Engineer: The target is a YokE-like PH domain-containing protein from Bacillaceae: MIADLQILHQQLKKNETIQGSIRCSLEVFIYKKIVRPGMLAATEKRLIFCADSIPGNELIESFDYANIEAIQLTRNLMNQYITIKYKKDTIKFKQLISEDIEDFMTKIKTYK

The starting nanobody, numbered sequentially along its chain, is: EVQLVESGGGLVKPGGSLRLSCAASGFTFSEFVMAWFRQAPGKEREFVSAISIDGSTDYADSVKGRFTISRDNAKNSLYLQMNSLRAEDTAVYYCAAFNPKSVRSEYNYWGQGTLVTVSS

Predicted structure:
């Protein structure tokens, strides 16, 4: 199952709307680093990531803006990724696919 | 309260065997990826072996064929059978639990470790 806007809408609370979304891969450390492709959305209150999944390996993560201490887009010819400092964790979104990543970052700034 | 308590460490001669145990409590054991790490004096903690919720296993190259990881979900226990031990296996061995459905470090747990010494 490929994560899309319908799956993301199912995660929303009442009166919560998606302000922007991108496809990307979430870097996950269990006992070694792997990446999970999926969709990242920004709402009025949080970032939500839903991984592409099959039954049994679902991953849905939520990062409320109040607990994001820092957010940074890193962009050069070889690398494009978003890093957030969330509580004591550093969370990285790689392999960004977006028509306008700067607009996505602006949406986050608007509500953060 | 989450607890991971390792046991079974000790002194053993090269070529010998030792079985480590890890007793877990305070979380749903069957939903976590379980792993062993080790840390030798003066070195960084390194991966040894892991066993996933579906029972699949992974091993560091240095221990493949000599170590066997297993779990017993009914007993909330993780095991490491260590055979053909070498001096370079000397380390503190740590039990670790990882939630496969979260990237947040607050859902990862670590034991206090058990010392394994392999010496002539």
């Amino acid at each position: 199952m490929i994560a899309d806007l319908q799956i993301l809408h199912q995660q929303l609370k009442k009166n919560e709307t998606i302000q922007g979304s991108i496809r990307c891969s979430l870097e996950v450390f269990i006992y070694k680093k792997i990446v999970r492709p999926g969709m990242l959305a920004a709402t009025e209150k949080r970032l939500i990531f839903c991984a592409d999944s099959i039954p049994g390996n679902e991953l849905i993560e939520s990062f409320d803006y109040a607990n994001i201490e820092a957010i940074q887009l890193t962009r050069n010819l070889m690398n494009q990724y978003i890093t957030i400092k969330y509580k004591k964790d550093t969370i990285k979104f790689k392999q960004l696919i977006s028509e306008d990543i700067e607009d996505f970052m602006t949406k986050i700034k608007t509500y953060k | 309260e989450v607890q991971l308590v390792e046991s079974g460490g000790g002194l053993v001669k090269p070529g010998g065997s030792l079985r480590l145990s890890c007793a877990a409590s305070g979380f749903t054991f069957s939903e976590f990826v379980m792993a062993w790490f080790r840390q030798a004096p003066g070195k960084e903690r390194e991966f040894v072996s892991a066993i996933s919720i579906d029972g699949s296993t992974d091993y560091a190259d240095s221990v493949k064929g000599r170590f066997t990881i297993s779990r017993d979900n009914a007993k909330n226990s993780l095991y490491l059978q260590m055979n053909s031990l070498r001096a370079e296996d000397t380390a503190v061995y740590y039990c670790a639990a990882f939630n496969p459905k979260s990237v947040r470090s607050e859902y990862n747990y670590w034991g206090q470790g058990t010392l394994v010494t392999v010496s002539s």

Analyst: Every structure and every shift in binding here comes from prediction, not measurement.

Engineer: What does the nanobody swap S102G do? This CDR3 serine hydrogen-bonds to target E61.

Analyst: It is predicted to be harmless but no better, so the parent sequence, our best design so far, stays. Glycine only grazes E61, which suggests the hydrogen bond is dispensable.

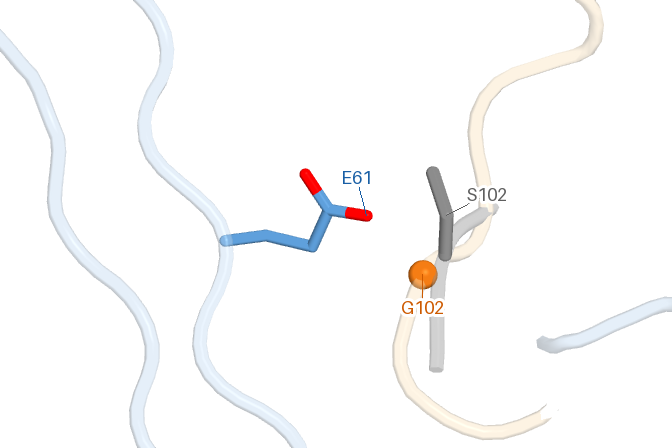
S102G beside target E61, with the old side chain in gray, the new in orange and target residues in blue. The close-ups each come from a single predicted structure, whose polar contacts are dashed; the discussion ignores those that don't recur across predictions.

Engineer: And F32Y, in CDR1, where the phenylalanine has no lasting contact with the target?

Analyst: Predicted affinity is about the same, and the swap is not kept. Tyrosine makes no lasting contact either, so its added hydroxyl probably finds no partner.

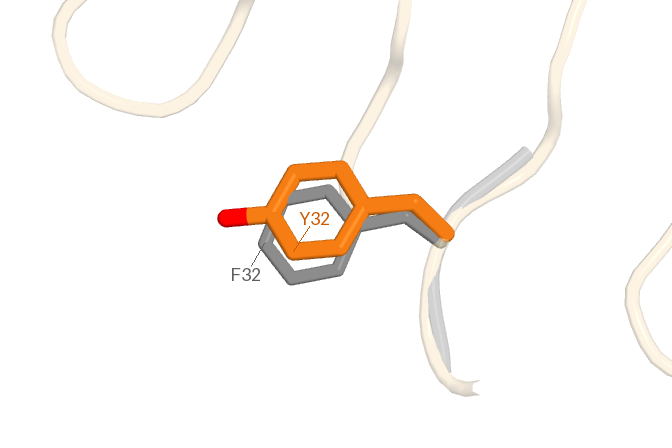
F32Y, with no target residue near enough to draw.

Engineer: In CDR3, V103 lies against target L26, V28, E61 and I91, and its backbone hydrogen-bonds to E61. What about V103P?

Analyst: That is a predicted gain, and the mutant becomes the parent sequence. Proline rests on target V28 and L59 and, having no amide hydrogen, gives up the backbone bond. Its ring may hold the loop in a suitable shape. Binder R104 also loses its closeness to target K87, possibly easing repulsion between positive charges.

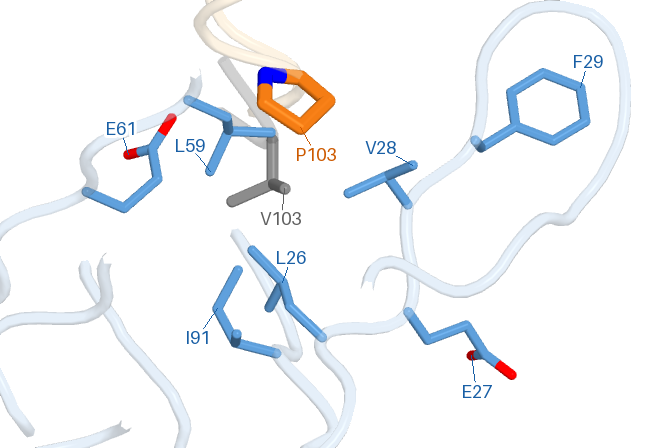
V103P among target L26, V28, L59, E61 and I91.

Engineer: How does D58Y with K101N fare? In CDR2, D58 touches and hydrogen-bonds to target Y31 and forms a salt bridge with K32. In CDR3, K101 forms one with target E58.

Analyst: Predicted affinity falls sharply, so neither swap stays. The model cannot place this mutant reliably, leaving its contacts unknown. Each swap removes a charge that had a partner, and either or both could be responsible.

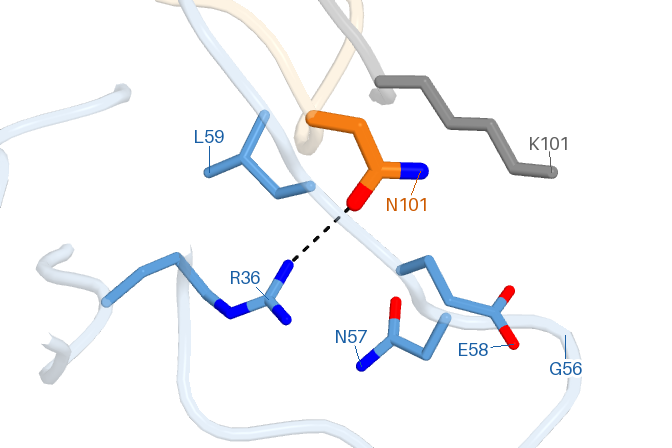
K101N near target N57, E58 and L59.

Engineer: Take V33I with A50V. V33 in CDR1 sits against target I30 and Y31, and A50 in CDR2 also meets Y31.

Analyst: By the model, this mutant is far less likely to bind, and it is dropped. No dependable binding arrangement emerges. Both swaps add bulk around the same target tyrosine, so crowding is plausible, though their effects are not separated here.

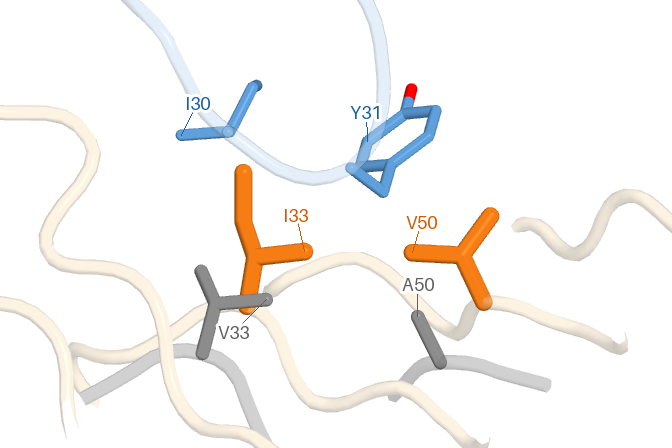
V33I and A50V beside target I30 and Y31.

Engineer: What if K101N is paired with S105R? K101 has its salt bridge to target E58, and S105, also in CDR3, hydrogen-bonds to target D89 through both backbone and side chain.

Analyst: The pair is predicted to destabilize the complex severely, and the parent sequence stands. The new contacts are too uncertain to read. Arginine could in principle pair with aspartate, but may be too long for the serine's place. K101N has now appeared in two large losses, though never alone, so the blame stays open.

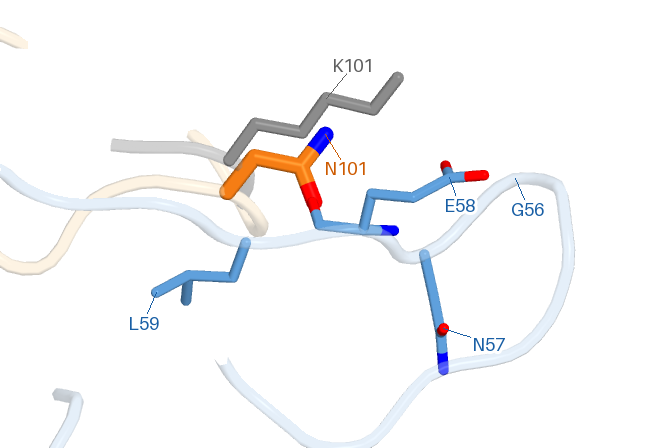
K101N with target G56, N57, E58 and L59.

Engineer: And V33I alone, at the valine touching target I30 and Y31?

Analyst: It gives a predicted loss, milder than with A50V, and valine stays. Isoleucine still meets both residues, but the salt bridge from binder K101 to target E58 disappears. The extra carbon may shift how the nanobody sits, disturbing a contact in another loop.

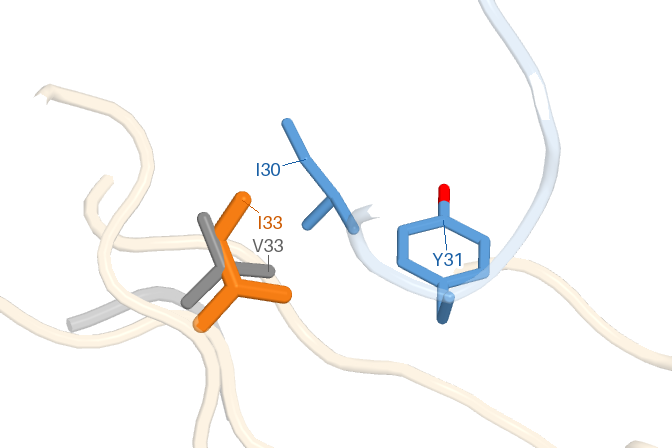
V33I next to target I30 and Y31.

Engineer: What about D58W, replacing the aspartate that bonds to target Y31 and K32?

Analyst: It is predicted to be very harmful and is discarded. The model finds no trustworthy placement. Tryptophan is much larger and cannot form a salt bridge, so I infer that this spot needs aspartate's charge, its compact hydrogen-bonding group, or both.

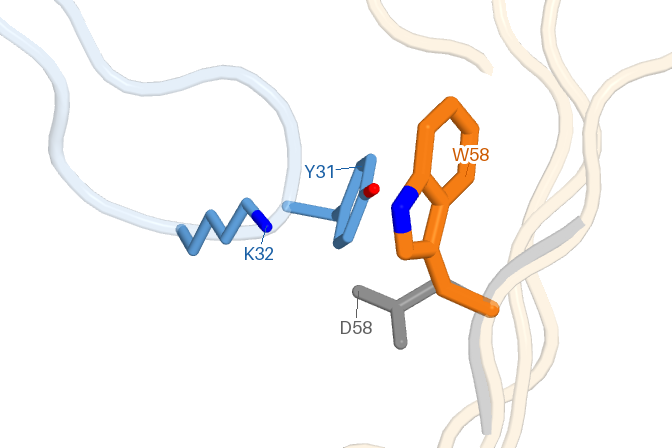
D58W laid onto the parent sequence's pose, beside target Y31 and K32.

Engineer: P100 in CDR3 only brushes target I30 and L59. What happens with P100M?

Analyst: Predicted affinity falls, so proline remains. Methionine makes fuller contact with I30, but binder R104 loses a hydrogen bond to the backbone of target S62 and comes near the positive K87 again. Proline's value may lie in shaping the loop, which extra hydrophobic contact does not replace.

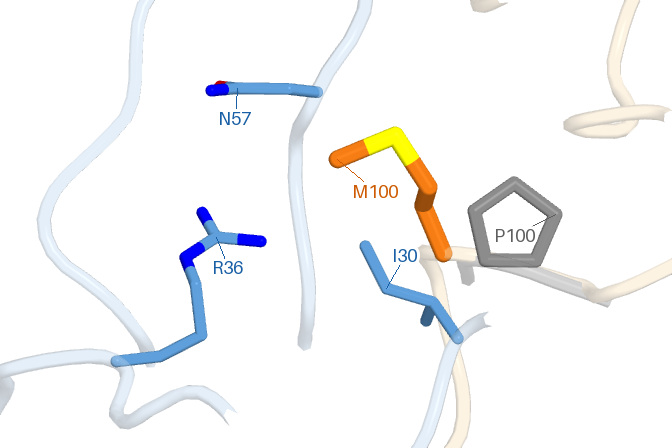
P100M near target I30, R36 and N57.

Engineer: Consider D54G with K101H. D54 in CDR2 has no persistent target contact, while K101 pairs with target E58.

Analyst: Together they are predicted to stabilize the complex, and both enter the parent sequence. Glycine stays out of contact. Histidine trades the salt bridge for contact with target N57 and a hydrogen bond to the backbone of E58. A compact polar ring may suit that target loop, but D54G could also contribute through charge or backbone freedom.

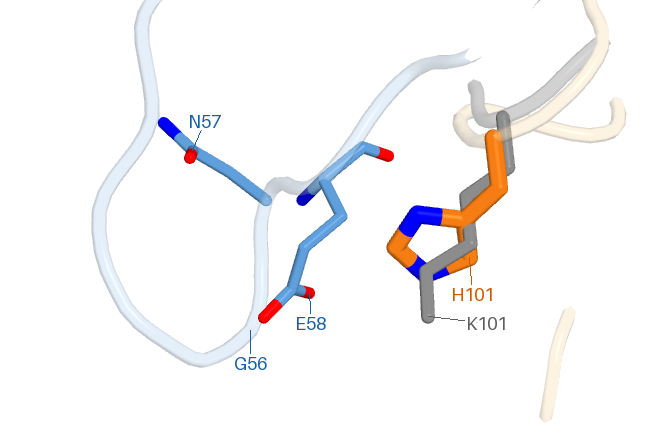
K101H beside target G56, N57 and E58.

Engineer: How about S102T with P103M? The serine bonds to target E61, and the proline rests on target V28 and L59.

Analyst: The model makes this mutant less likely to bind, and it is set aside. Threonine keeps the E61 bond. Methionine reaches target L26, V28, E61 and I91 and restores the backbone bond to E61, much like the original valine. That fits proline's rigidity mattering more than broader contact, although threonine may share the cost.

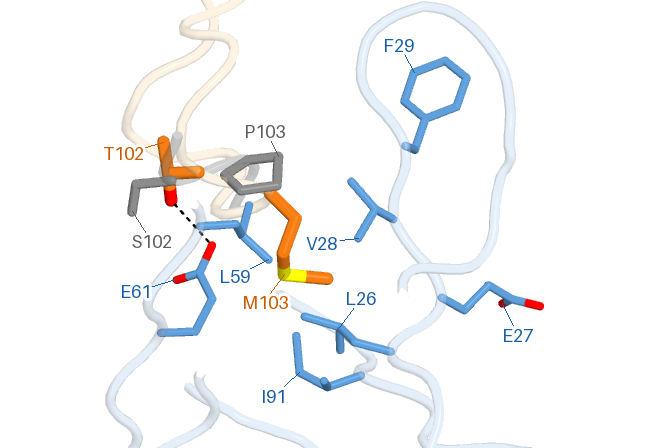
P103M and S102T among target L26, V28, L59, E61 and I91.

Engineer: And S102K, at that same serine bonded to target E61?

Analyst: There is essentially no predicted change, so serine is retained. Lysine merely skims target I60 and E61, with no salt bridge. A nearby opposite charge does not guarantee pairing, and the flexible chain may simply turn toward solvent.

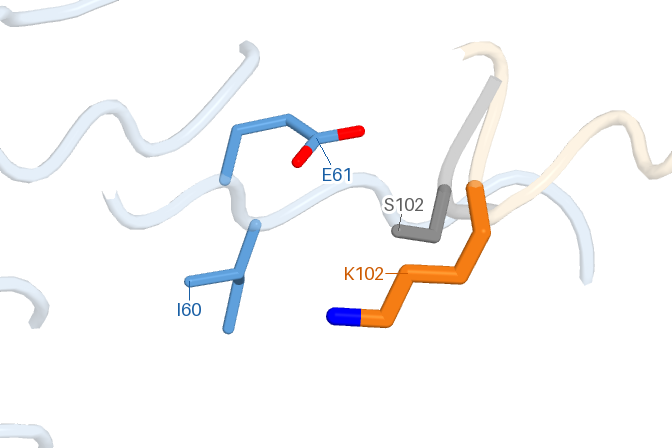
S102K near target I60 and E61.

Engineer: Y107 in CDR3 makes no sustained contact with the target. What does Y107H do?

Analyst: Predicted affinity rises, making this the new parent sequence. The histidine has no sustained contact either, but binder H101 now lies against target E58 and forms a backbone-to-backbone hydrogen bond with I60, in a target strand. The benefit is probably indirect, through the conformation of CDR3.

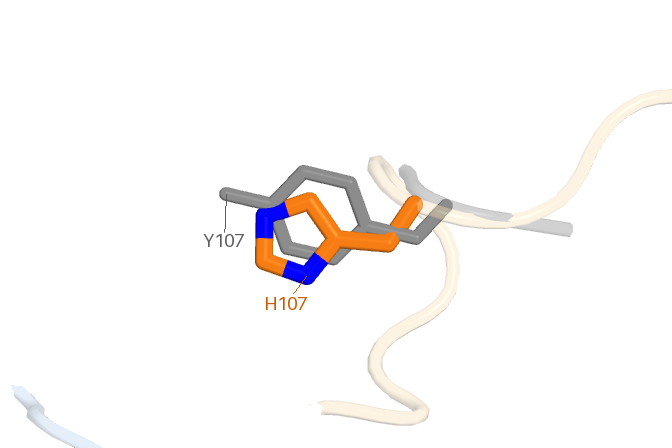
Y107H, with no target residue within drawing range.

Engineer: What about H101Y with N108I, both in CDR3? H101 engages target N57, E58 and I60, while N108 just grazes target F29.

Analyst: The result is a large predicted loss, and neither is carried forward. Isoleucine settles against F29, but tyrosine only brushes target G56 and E58. Binder S102 loses its bond to target E61, and binder E106 its salt bridge to target K87, although R104 regains its bond to the target's S62 backbone. The larger ring may unseat the loop, but N108I could contribute too.

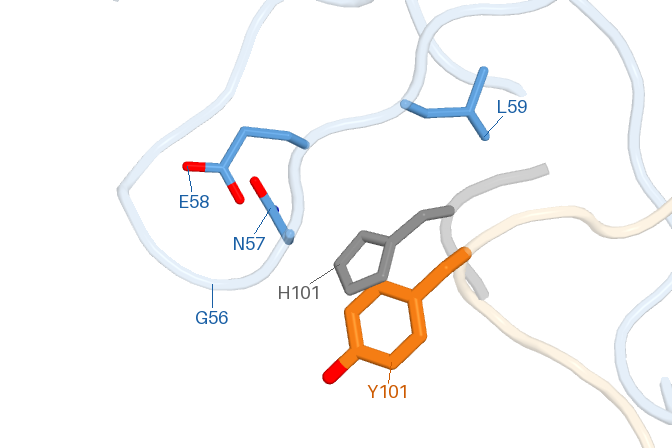
H101Y near target G56, N57, E58 and L59.

Engineer: And A50Y with D58F? Both original residues touch target Y31, and D58 also bonds to it and to K32.

Analyst: These are predicted to destabilize the complex greatly, so the parent sequence is unchanged. There is no reliable structure to inspect. Two added rings probably crowd Y31 while aspartate's polar bonds vanish. That agrees with D58W, though A50Y's share is unknown.

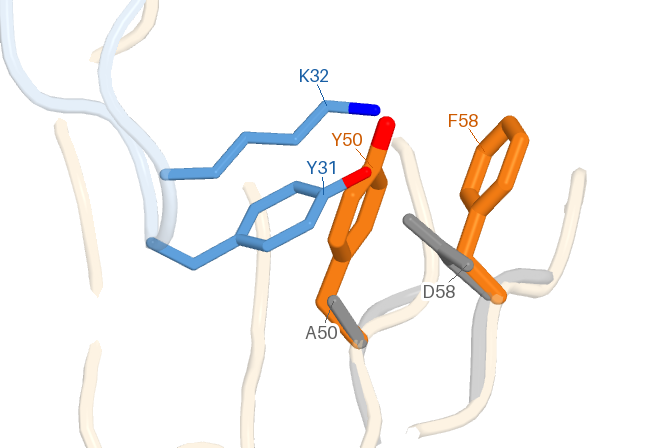
D58F and A50Y laid onto the parent sequence's pose, beside target Y31 and K32.

Engineer: What does S102W do in place of the serine that hydrogen-bonds to target E61?

Analyst: Predicted affinity falls steeply, and serine stays. Tryptophan hardly meets target I60 and E61, and neighboring binder H101 loses its packing against E58 and its backbone bond with I60. Since glycine and lysine were tolerated, the likely problem is rigid bulk displacing the loop, more than the missing hydroxyl.

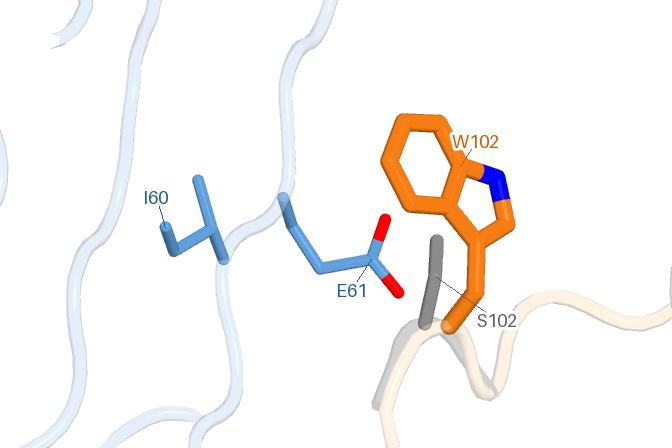
S102W beside target I60 and E61.

Engineer: Which design comes out best overall?

Analyst: The one carrying D54G, K101H, V103P and Y107H. By the model it is far more likely to bind than the start, with moderate confidence in its interface: EVQLVESGGGLVKPGGSLRLSCAASGFTFSEFVMAWFRQAPGKEREFVSAISIGGSTDYADSVKGRFTISRDNAKNSLYLQMNSLRAEDTAVYYCAAFNPHSPRSEHNYWGQGTLVTVSS

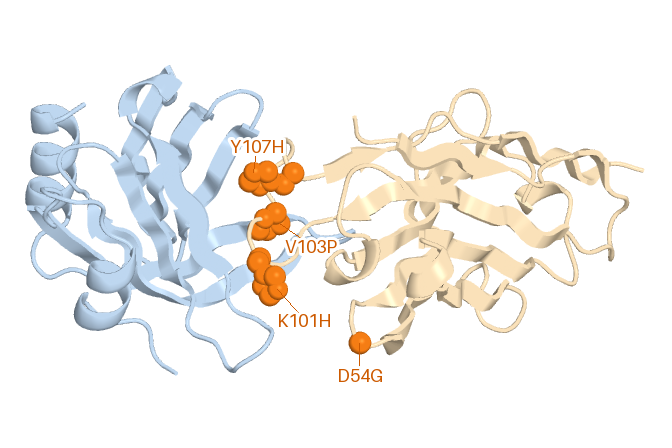
The final complex, with the target pale blue, the binder pale orange and side chains that differ from the start as orange spheres.

Engineer: So what does this target want from a binder?

Analyst: The predictions favor a close hydrophobic fit around target Y31, built from binder V33, F37, F47, A50 and F98, with aspartate at 58 bonding to target Y31 and K32. They favor keeping 33 and 50 small and avoiding aromatics at 58, though 50 was only changed alongside other swaps.

In CDR3, they favor prolines at 100 and 103, the latter against target V28, I30 and L59. Histidine at 101 bonds to the target backbone at E58 and I60, apparently helped by histidine at 107. Position 102 accepts small or flexible side chains, but not tryptophan. Binder R104, S105 and E106 supply charged or polar partners for target E61, D89 and K87 respectively, though none was swapped alone. Above all, the predictions favor preserving the loop's fit over adding bulk to gain contact.